Researcher: The target is a bacterial YtkA-like domain-containing protein, with this sequence: MQVSKHISIIWTFLFLISCNENNTLSPQFEPEITNNTDSFEFQATGVNNVTQTLTYTWENTGTQANINQASIITSGSATLKIEDTNGEVVYQKDLKENGNFSSVFGFSGDWKITVTLSKMSGDINFRVEKSTP

The starting nanobody, numbered sequentially along its chain, is: QVQLVESGGGLVQAGGSLRLSCVVSGSISSDYILGWYRQAPGKQRELVAAITSDGTTNYVDSVKGRFTISKDNAKKTVYLQMNSLKPEDTADYFCNLRQKTYPSETVWGQGTQVTVSS

Predicted complex (target, then binder):
Amino acid sequence: MQVSKHISIIWTFLFLISCNENNTLSPQFEPEITNNTDSFEFQATGVNNVTQTLTYTWENTGTQANINQASIITSGSATLKIEDTNGEVVYQKDLKENGNFSSVFGFSGDWKITVTLSKMSGDINFRVEKSTP
Amino acid sequence: QVQLVESGGGLVQAGGSLRLSCVVSGSISSDYILGWYRQAPGKQRELVAAITSDGTTNYVDSVKGRFTISKDNAKKTVYLQMNSLKPEDTADYFCNLRQKTYPSETVWGQGTQVTVSS
């Protein structure tokens, strides 16, 4: 009667995955976005020395937007720009300017929201909503 | 080519009135926005009032109740009636047309000066 041999060979390959930091590939933050027809919200807390441009498509069924800005910029800069469906600028403001604002008239459709950060630290909060007459 | 020609600016005492006119030459689409903007020395150009092709109007808060935008489609003219003028209304006033053409078109007038003396 033959006894079967068990051969156990355990090969462990340790793959070290390291996150490389470089200026072109490092994500610096994850903003919280709510993007609905006629209502857009952007929130980012604990932003630390971020340089980045973010763009969003936002559907506005109206011809104007109301903007609320409520940010704390501790260093660097942050800018909000909004373009109507034809690419014309209807709003542009430094996000450190807190308050309620209105865009100029634009054409309804897909509007472009651009947030530009330059070595920015702080908290960013803004809303963009269709104006109702 | 679309062109805008403003008129009606000048010197007026505080509490007075002026009416600005802007004549549009060339083709106007059925979907447009006509507006009045102003720029005071050392300040950015700001919207004063706008009117859409369907007649909807909007005003900056500082002029509500004092200024009225209107249009005459037959004359291809937009007006700004300025009542109860204040020294802070002193600026260059510009007519603007935005229209949905291919390619889309934005046109500025050359401006007309309004000076309100105290």
């Amino acid at each position: 009667m033959q006894v079967s041999k068990h051969i156990s060979i355990i090969w462990t390959f340790l793959f070290l995955i390291s996150c490389n930091e470089n200026n072109t590939l490092s994500p610096q933050f994850e903003p919280e976005i709510t993007n609905n027809t006629d209502s857009f919200e952007f929130q980012a807390t604990g932003v630390n020395n971020v340089t980045q441009t973010l763009t969003y498509t936002w559907e506005n069924t109206g011809t104007q937007a109301n903007i609320n800005q409520a940010s704390i910029i501790t260093s660097g800069s942050a800018t909000l720009k909004i373009e109507d469906t034809n690419g014309e600028v209807v709003y542009q403001k430094d996000l450190k300017e807190n308050g309620n604002f209105s865009s100029v008239f634009g054409f309804s459709g897909d509007w472009k929201i651009t947030v530009t950060l330059s070595k920015m630290s702080g908290d960013i909060n803004f809303r963009v909503e269709k104006s109702t007459p | 080519q679309v062109q805008l020609v403003e008129s009606g600016g000048g010197l007026v005492q505080a509490g007075g009135s002026l009416r600005l006119s802007c004549v549009v030459s060339g083709s106007i689409s059925s979907d447009y926005i006509l507006g009045w903007y102003r720029q005071a020395p050392g300040k950015q150009r700001e919207l004063v009032a706008a009117i859409t092709s369907d007649g909807t109007t909007n005003y900056v808060d500082s002029v509500k109740g004092r200024f009225t935008i209107s249009k005459d489609n037959a004359k291809k003219t937009v007006y700004l009636q300025m009542n109860s003028l204040k020294p802070e209304d002193t600026a260059d006033y510009f007519c603007n047309l935005r229209q949905k053409t291919y390619p889309s078109e934005t046109v500025w007038g050359q401006g007309t000066q309004v000076t309100v003396s105290s």

Modeller: All structures and outcomes here are computed predictions, untested by experiment.

Researcher: What happens with aspartate in place of Thr56 and leucine in place of Asn58, in the nanobody's CDR2?

Modeller: The calculation strongly favors this mutant, making it the running best. The start has no reliable pose. Now Asp56 rests against target Pro133, and Leu58 against target Val104 and Phe105. Leucine plausibly suits that hydrophobic patch better than polar asparagine, though either mutation could contribute.

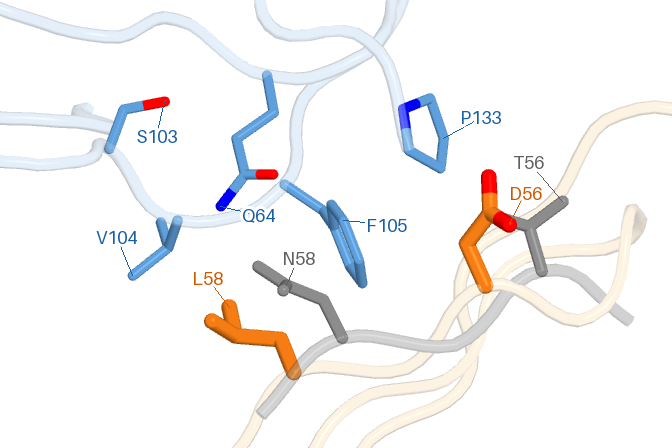
Leu58 and Asp56 near target Val104, Phe105 and Pro133, with old side chains gray, new ones orange and target residues blue. Each close-up shows one of several predicted models, with close polar atoms joined by dashes; the text goes by what most predictions agree on, which may be fewer bonds.

Researcher: Building on that, tryptophan in place of Tyr32 in CDR1 and aspartate in place of Ser104 in CDR3?

Modeller: That is a far poorer predicted binder. Tyr32 grazes target Phe107 and Ser104 lies against target Asn86, whereas the mutant has no dependable placement. Added bulk or charge could be responsible.

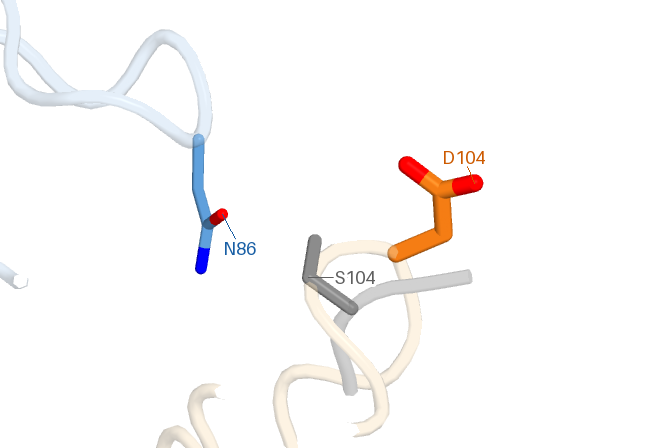
Asp104 overlaid on the earlier pose, beside target Asn86.

Researcher: And glycine in place of Thr101, with lysine in place of Tyr102, in CDR3?

Modeller: This is expected to be a stronger binder and becomes the running best. Neither old residue touches the target consistently. Now the backbones of Gly101 and Gln99 hydrogen-bond to target Asn86, which Lys102 brushes and Pro103 contacts instead of Ser104. Lys100 gains a hydrogen bond to target Ser108. Glycine's flexibility may help the loop settle.

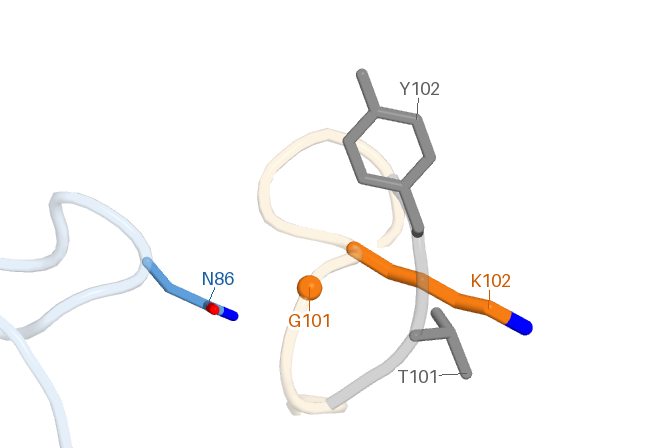
Gly101 and Lys102 near target Asn86.

Researcher: How about lysine in place of Pro103 and proline in place of Thr106?

Modeller: Predicted binding is essentially unchanged, so neither is kept. Lys103 preserves proline's contact with target Asn86 and adds a hydrogen bond to the backbone of target Thr85, without evident benefit. Either residue at 106 only skims target Glu88.

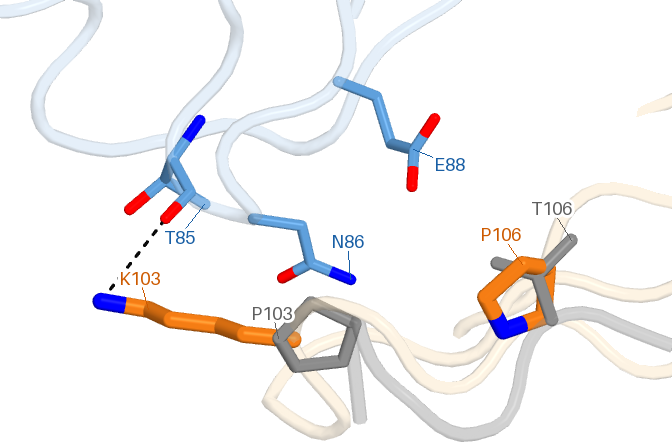
Lys103 and Pro106 with target Thr85, Asn86 and Glu88.

Researcher: In CDR1, glutamate in place of Asp31 and tyrosine in place of Ile33?

Modeller: The mutant is much less likely to bind, by the model, and the pose shifts. Glu31 loses aspartate's contact with target Phe107. Ile33 nestles against target Phe105, Gly106 and Phe107, while Tyr33 meets Glu88 and Phe105. The ring may be too large for that spot.

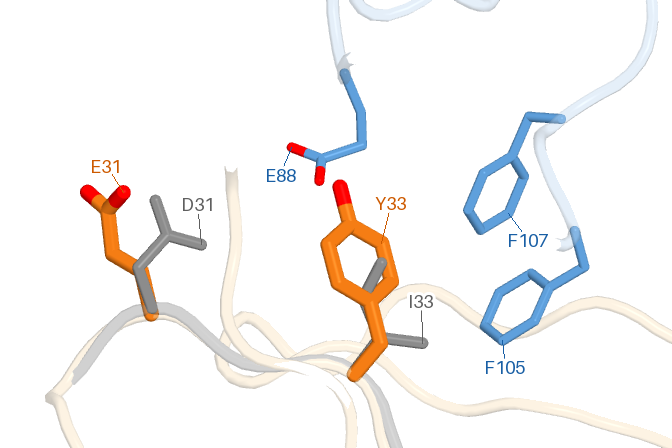
Tyr33 and Glu31 with target Glu88, Phe105 and Phe107, the old binder overlaid on the new pose.

Researcher: What of tyrosine in place of Arg98 and leucine in place of Gln99, in CDR3?

Modeller: They are heavily disfavored by the calculation, leaving no credible pose. Arg98 forms a salt bridge with target Asp84, lies against Glu88 and Phe107, and hydrogen-bonds to the Phe105 backbone. Tyrosine cannot supply that charge, a likely cost, though changing Gln99 may also disturb its backbone bond to target Asn86.

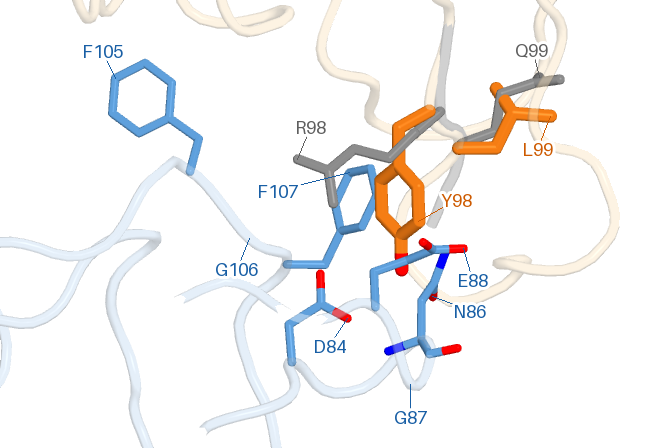
Tyr98 and Leu99 overlaid on the earlier pose, near target Asp84, Asn86, Glu88, Phe105 and Phe107.

Researcher: Tryptophan in place of Asp56, and methionine in place of Thr57?

Modeller: The calculation has no real preference, and the running best stands. Trp56 leans on target Phe105 and Pro133, which Asp56 by now only brushes. Met57, like threonine, scarcely reaches Phe105. Extra hydrophobic surface here seems to buy little.

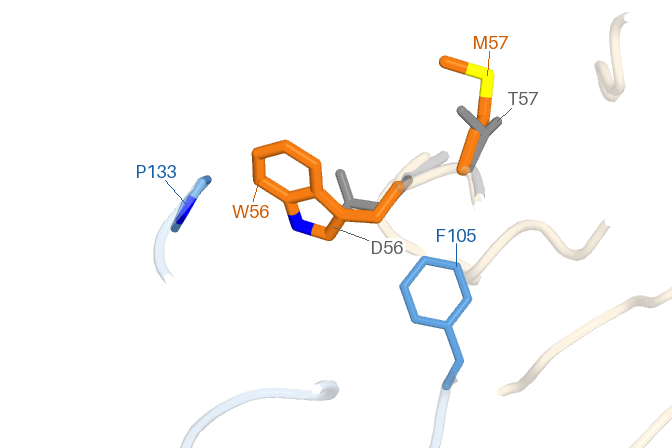
Trp56 and Met57 beside target Phe105 and Pro133.

Researcher: Also in CDR2, isoleucine in place of Thr52 and alanine in place of Asp54?

Modeller: This mutant is a better predicted binder and takes over as the running best. Ile52 keeps threonine's contact with target Phe105 and also reaches Thr63, so a larger nonpolar side chain may fit more snugly. Neither residue at 54 makes a lasting contact, although removing its charge could matter.

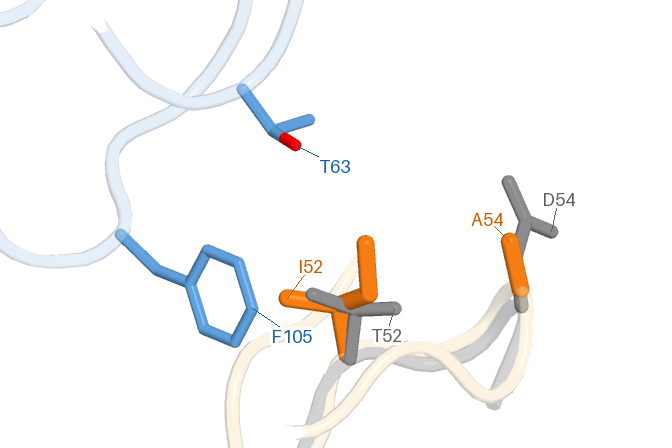
Ile52 and Ala54 with target Thr63 and Phe105.

Researcher: Suppose we combine glutamate in place of Asp31 with lysine in place of Pro103?

Modeller: Expect a weaker binder. Glu31 only grazes target Phe107 and Ser108, where aspartate sits firmly against Phe107. Lys103 trades target Asn86 for Glu88 and a hydrogen bond to the Gly87 backbone. Since Lys103 appears in an earlier neutral mutant, suspicion falls on Glu31.

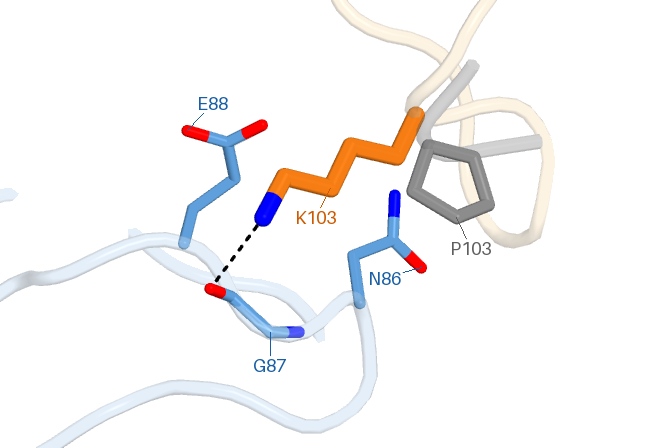
Lys103 near target Asn86, Gly87 and Glu88.

Researcher: Then lysine in place of Pro103, with glycine in place of Ser104?

Modeller: It is about as likely to bind, by the model, and is not adopted. Lys103 lies against target Asn86 as proline does. Ser104 has no stable contact to lose, and Gly104 just brushes target Glu88.

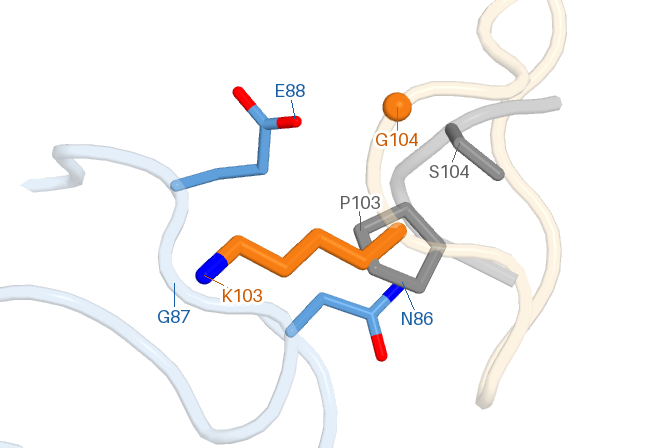
Lys103 and Gly104 with target Asn86, Gly87 and Glu88.

Researcher: What about asparagine in place of Gln99 and leucine in place of Gly101?

Modeller: The calculation strongly disfavors them and finds no convincing pose. Both original residues bond to target Asn86 through their backbones, so loop shape probably matters. Leucine may forbid a turn that glycine allows.

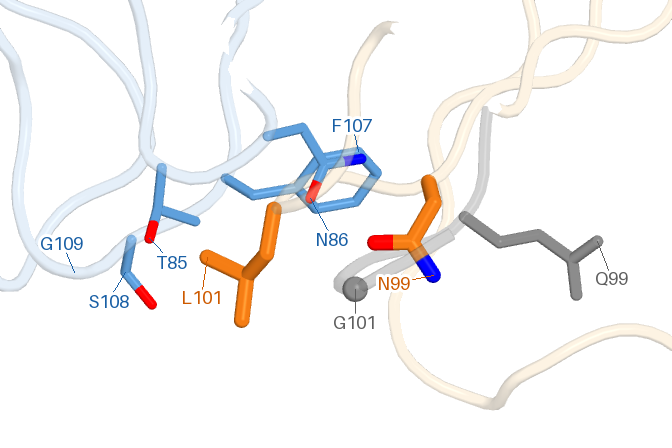
Asn99 and Leu101 overlaid on the earlier pose, near target Thr85, Asn86, Phe107 and Ser108.

Researcher: Phenylalanine in place of Asp31, and proline in place of Ile33?

Modeller: A much weaker binder is expected, with no settled pose. Asp31 and Ile33 together cover target Phe107, with Ile33 extending to Phe105 and Gly106. Proline could distort the backbone, or phenylalanine could crowd the site.

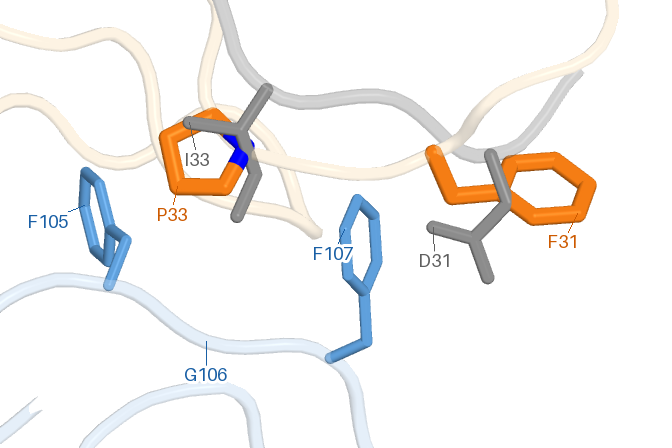
Pro33 and Phe31 overlaid on the earlier pose, by target Phe105, Gly106 and Phe107.

Researcher: And isoleucine in place of Tyr32, plus tryptophan in place of Ile33?

Modeller: Again a far poorer predicted binder, without a trustworthy pose. Tyr32 only skims target Phe107, while Ile33 fits closely along Phe105 to Phe107. Tryptophan may overfill that space, though Tyr32 could also be supporting the loop.

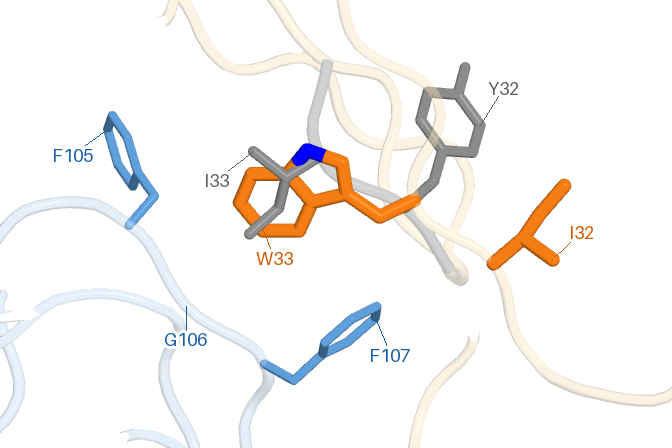
Trp33 and Ile32 with target Phe105, Gly106 and Phe107.

Researcher: What does threonine do in place of both Ile52 and Gly101?

Modeller: It makes binding much less likely, by the model. No reliable pose remains to preserve the contacts of Ile52 with target Thr63 and Phe105, or of Gly101 with target Asn86. An earlier design holds a pose with both threonines, so the contacts don't fully explain the size of this drop.

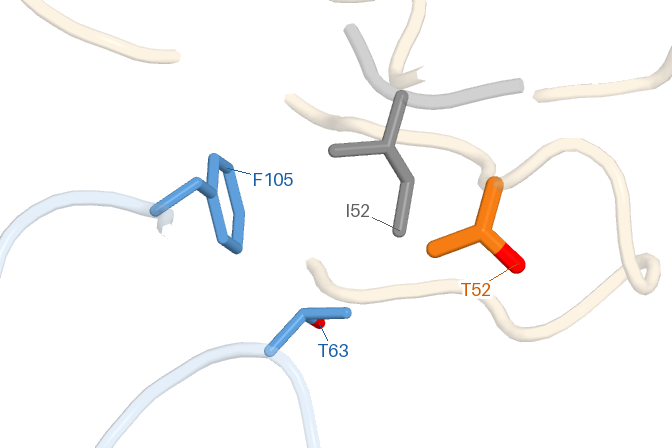
Thr52 beside target Thr63 and Phe105.

Researcher: Asparagine in place of Leu58, and tyrosine in place of Lys102?

Modeller: These reversions are sharply disfavored by the calculation. Asn58 still meets target Phe105 but loses Val104. Tyr102 lacks lysine's light touch on target Asn86, and Gln99, Gly101 and Pro103 all let go of that residue too. Evidently Gly101 alone does not secure the loop's grip.

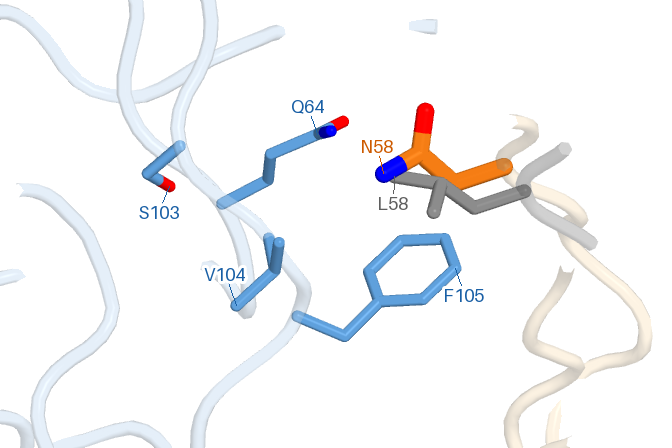
Asn58 near target Gln64, Ser103, Val104 and Phe105.

Researcher: How do leucine in place of Ile33 and serine in place of Pro103 fare?

Modeller: They give a poorer predicted binder. Ser103 retains the contact with target Asn86. Leu33 keeps target Phe105 and Phe107 but misses Gly106, and Arg98 loses its hydrogen bond to the Phe105 backbone. Isoleucine's branching may matter as well as its size.

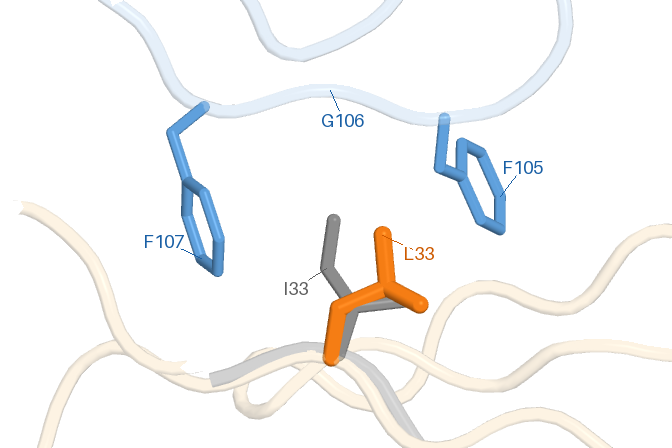
Leu33 with target Phe105, Gly106 and Phe107.

Researcher: Isoleucine in place of Lys100, and tyrosine in place of Pro103?

Modeller: This is expected to be a far weaker binder, with no dependable pose. Lys100 lies along target Phe107 and hydrogen-bonds to Ser108, including its backbone. Isoleucine lacks that reach and polar tip, and tyrosine may fit poorly where Pro103 meets target Asn86.

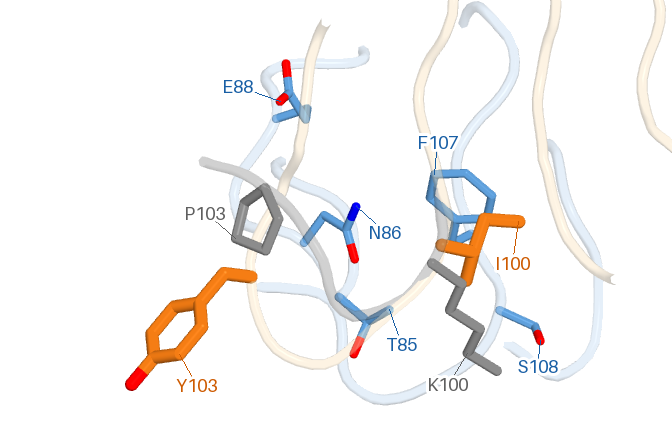
Ile100 and Tyr103 overlaid on the earlier pose, near target Asn86, Phe107 and Ser108.

Researcher: Which design comes out best overall?

Modeller: The one carrying Ile52, Ala54, Asp56, Leu58, Gly101 and Lys102. It is a far better predicted binder than the start, with moderate confidence in its interface. Its sequence is: QVQLVESGGGLVQAGGSLRLSCVVSGSISSDYILGWYRQAPGKQRELVAAIISAGDTLYVDSVKGRFTISKDNAKKTVYLQMNSLKPEDTADYFCNLRQKGKPSETVWGQGTQVTVSS

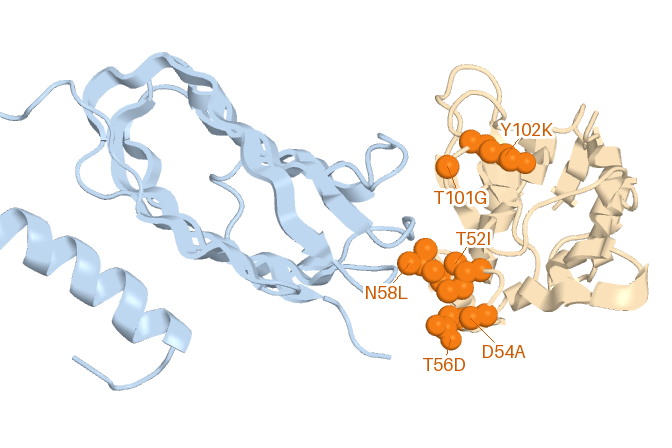
The whole final complex, target pale blue and binder pale orange, with side chains that differ from the start as orange spheres.

Researcher: So what does this target want from a binder?

Modeller: The predictions favor compact nonpolar side chains over the target's Val104 to Phe107 stretch: binder Ile33, Ile52 and Leu58, supported by Ala50 and framework Leu47, with short Asp31 against Phe107. In CDR3 they favor long, positively charged Arg98 and Lys100, which lie on target Phe107 and hydrogen-bond to the Phe105 backbone and Ser108 respectively. They also favor a loop with Gly101 and Lys102 that presents the backbone of residues 99 and 101 to target Asn86.

Binder positions 56 and 57 appear tolerant, as does 103 toward lysine. Since the mutations come in pairs, individual blame is inferred, but the predictions advise against rings or even leucine at 33, larger residues at 31 or 101, polar residues at 52 or 58, and giving up Arg98 or Lys100.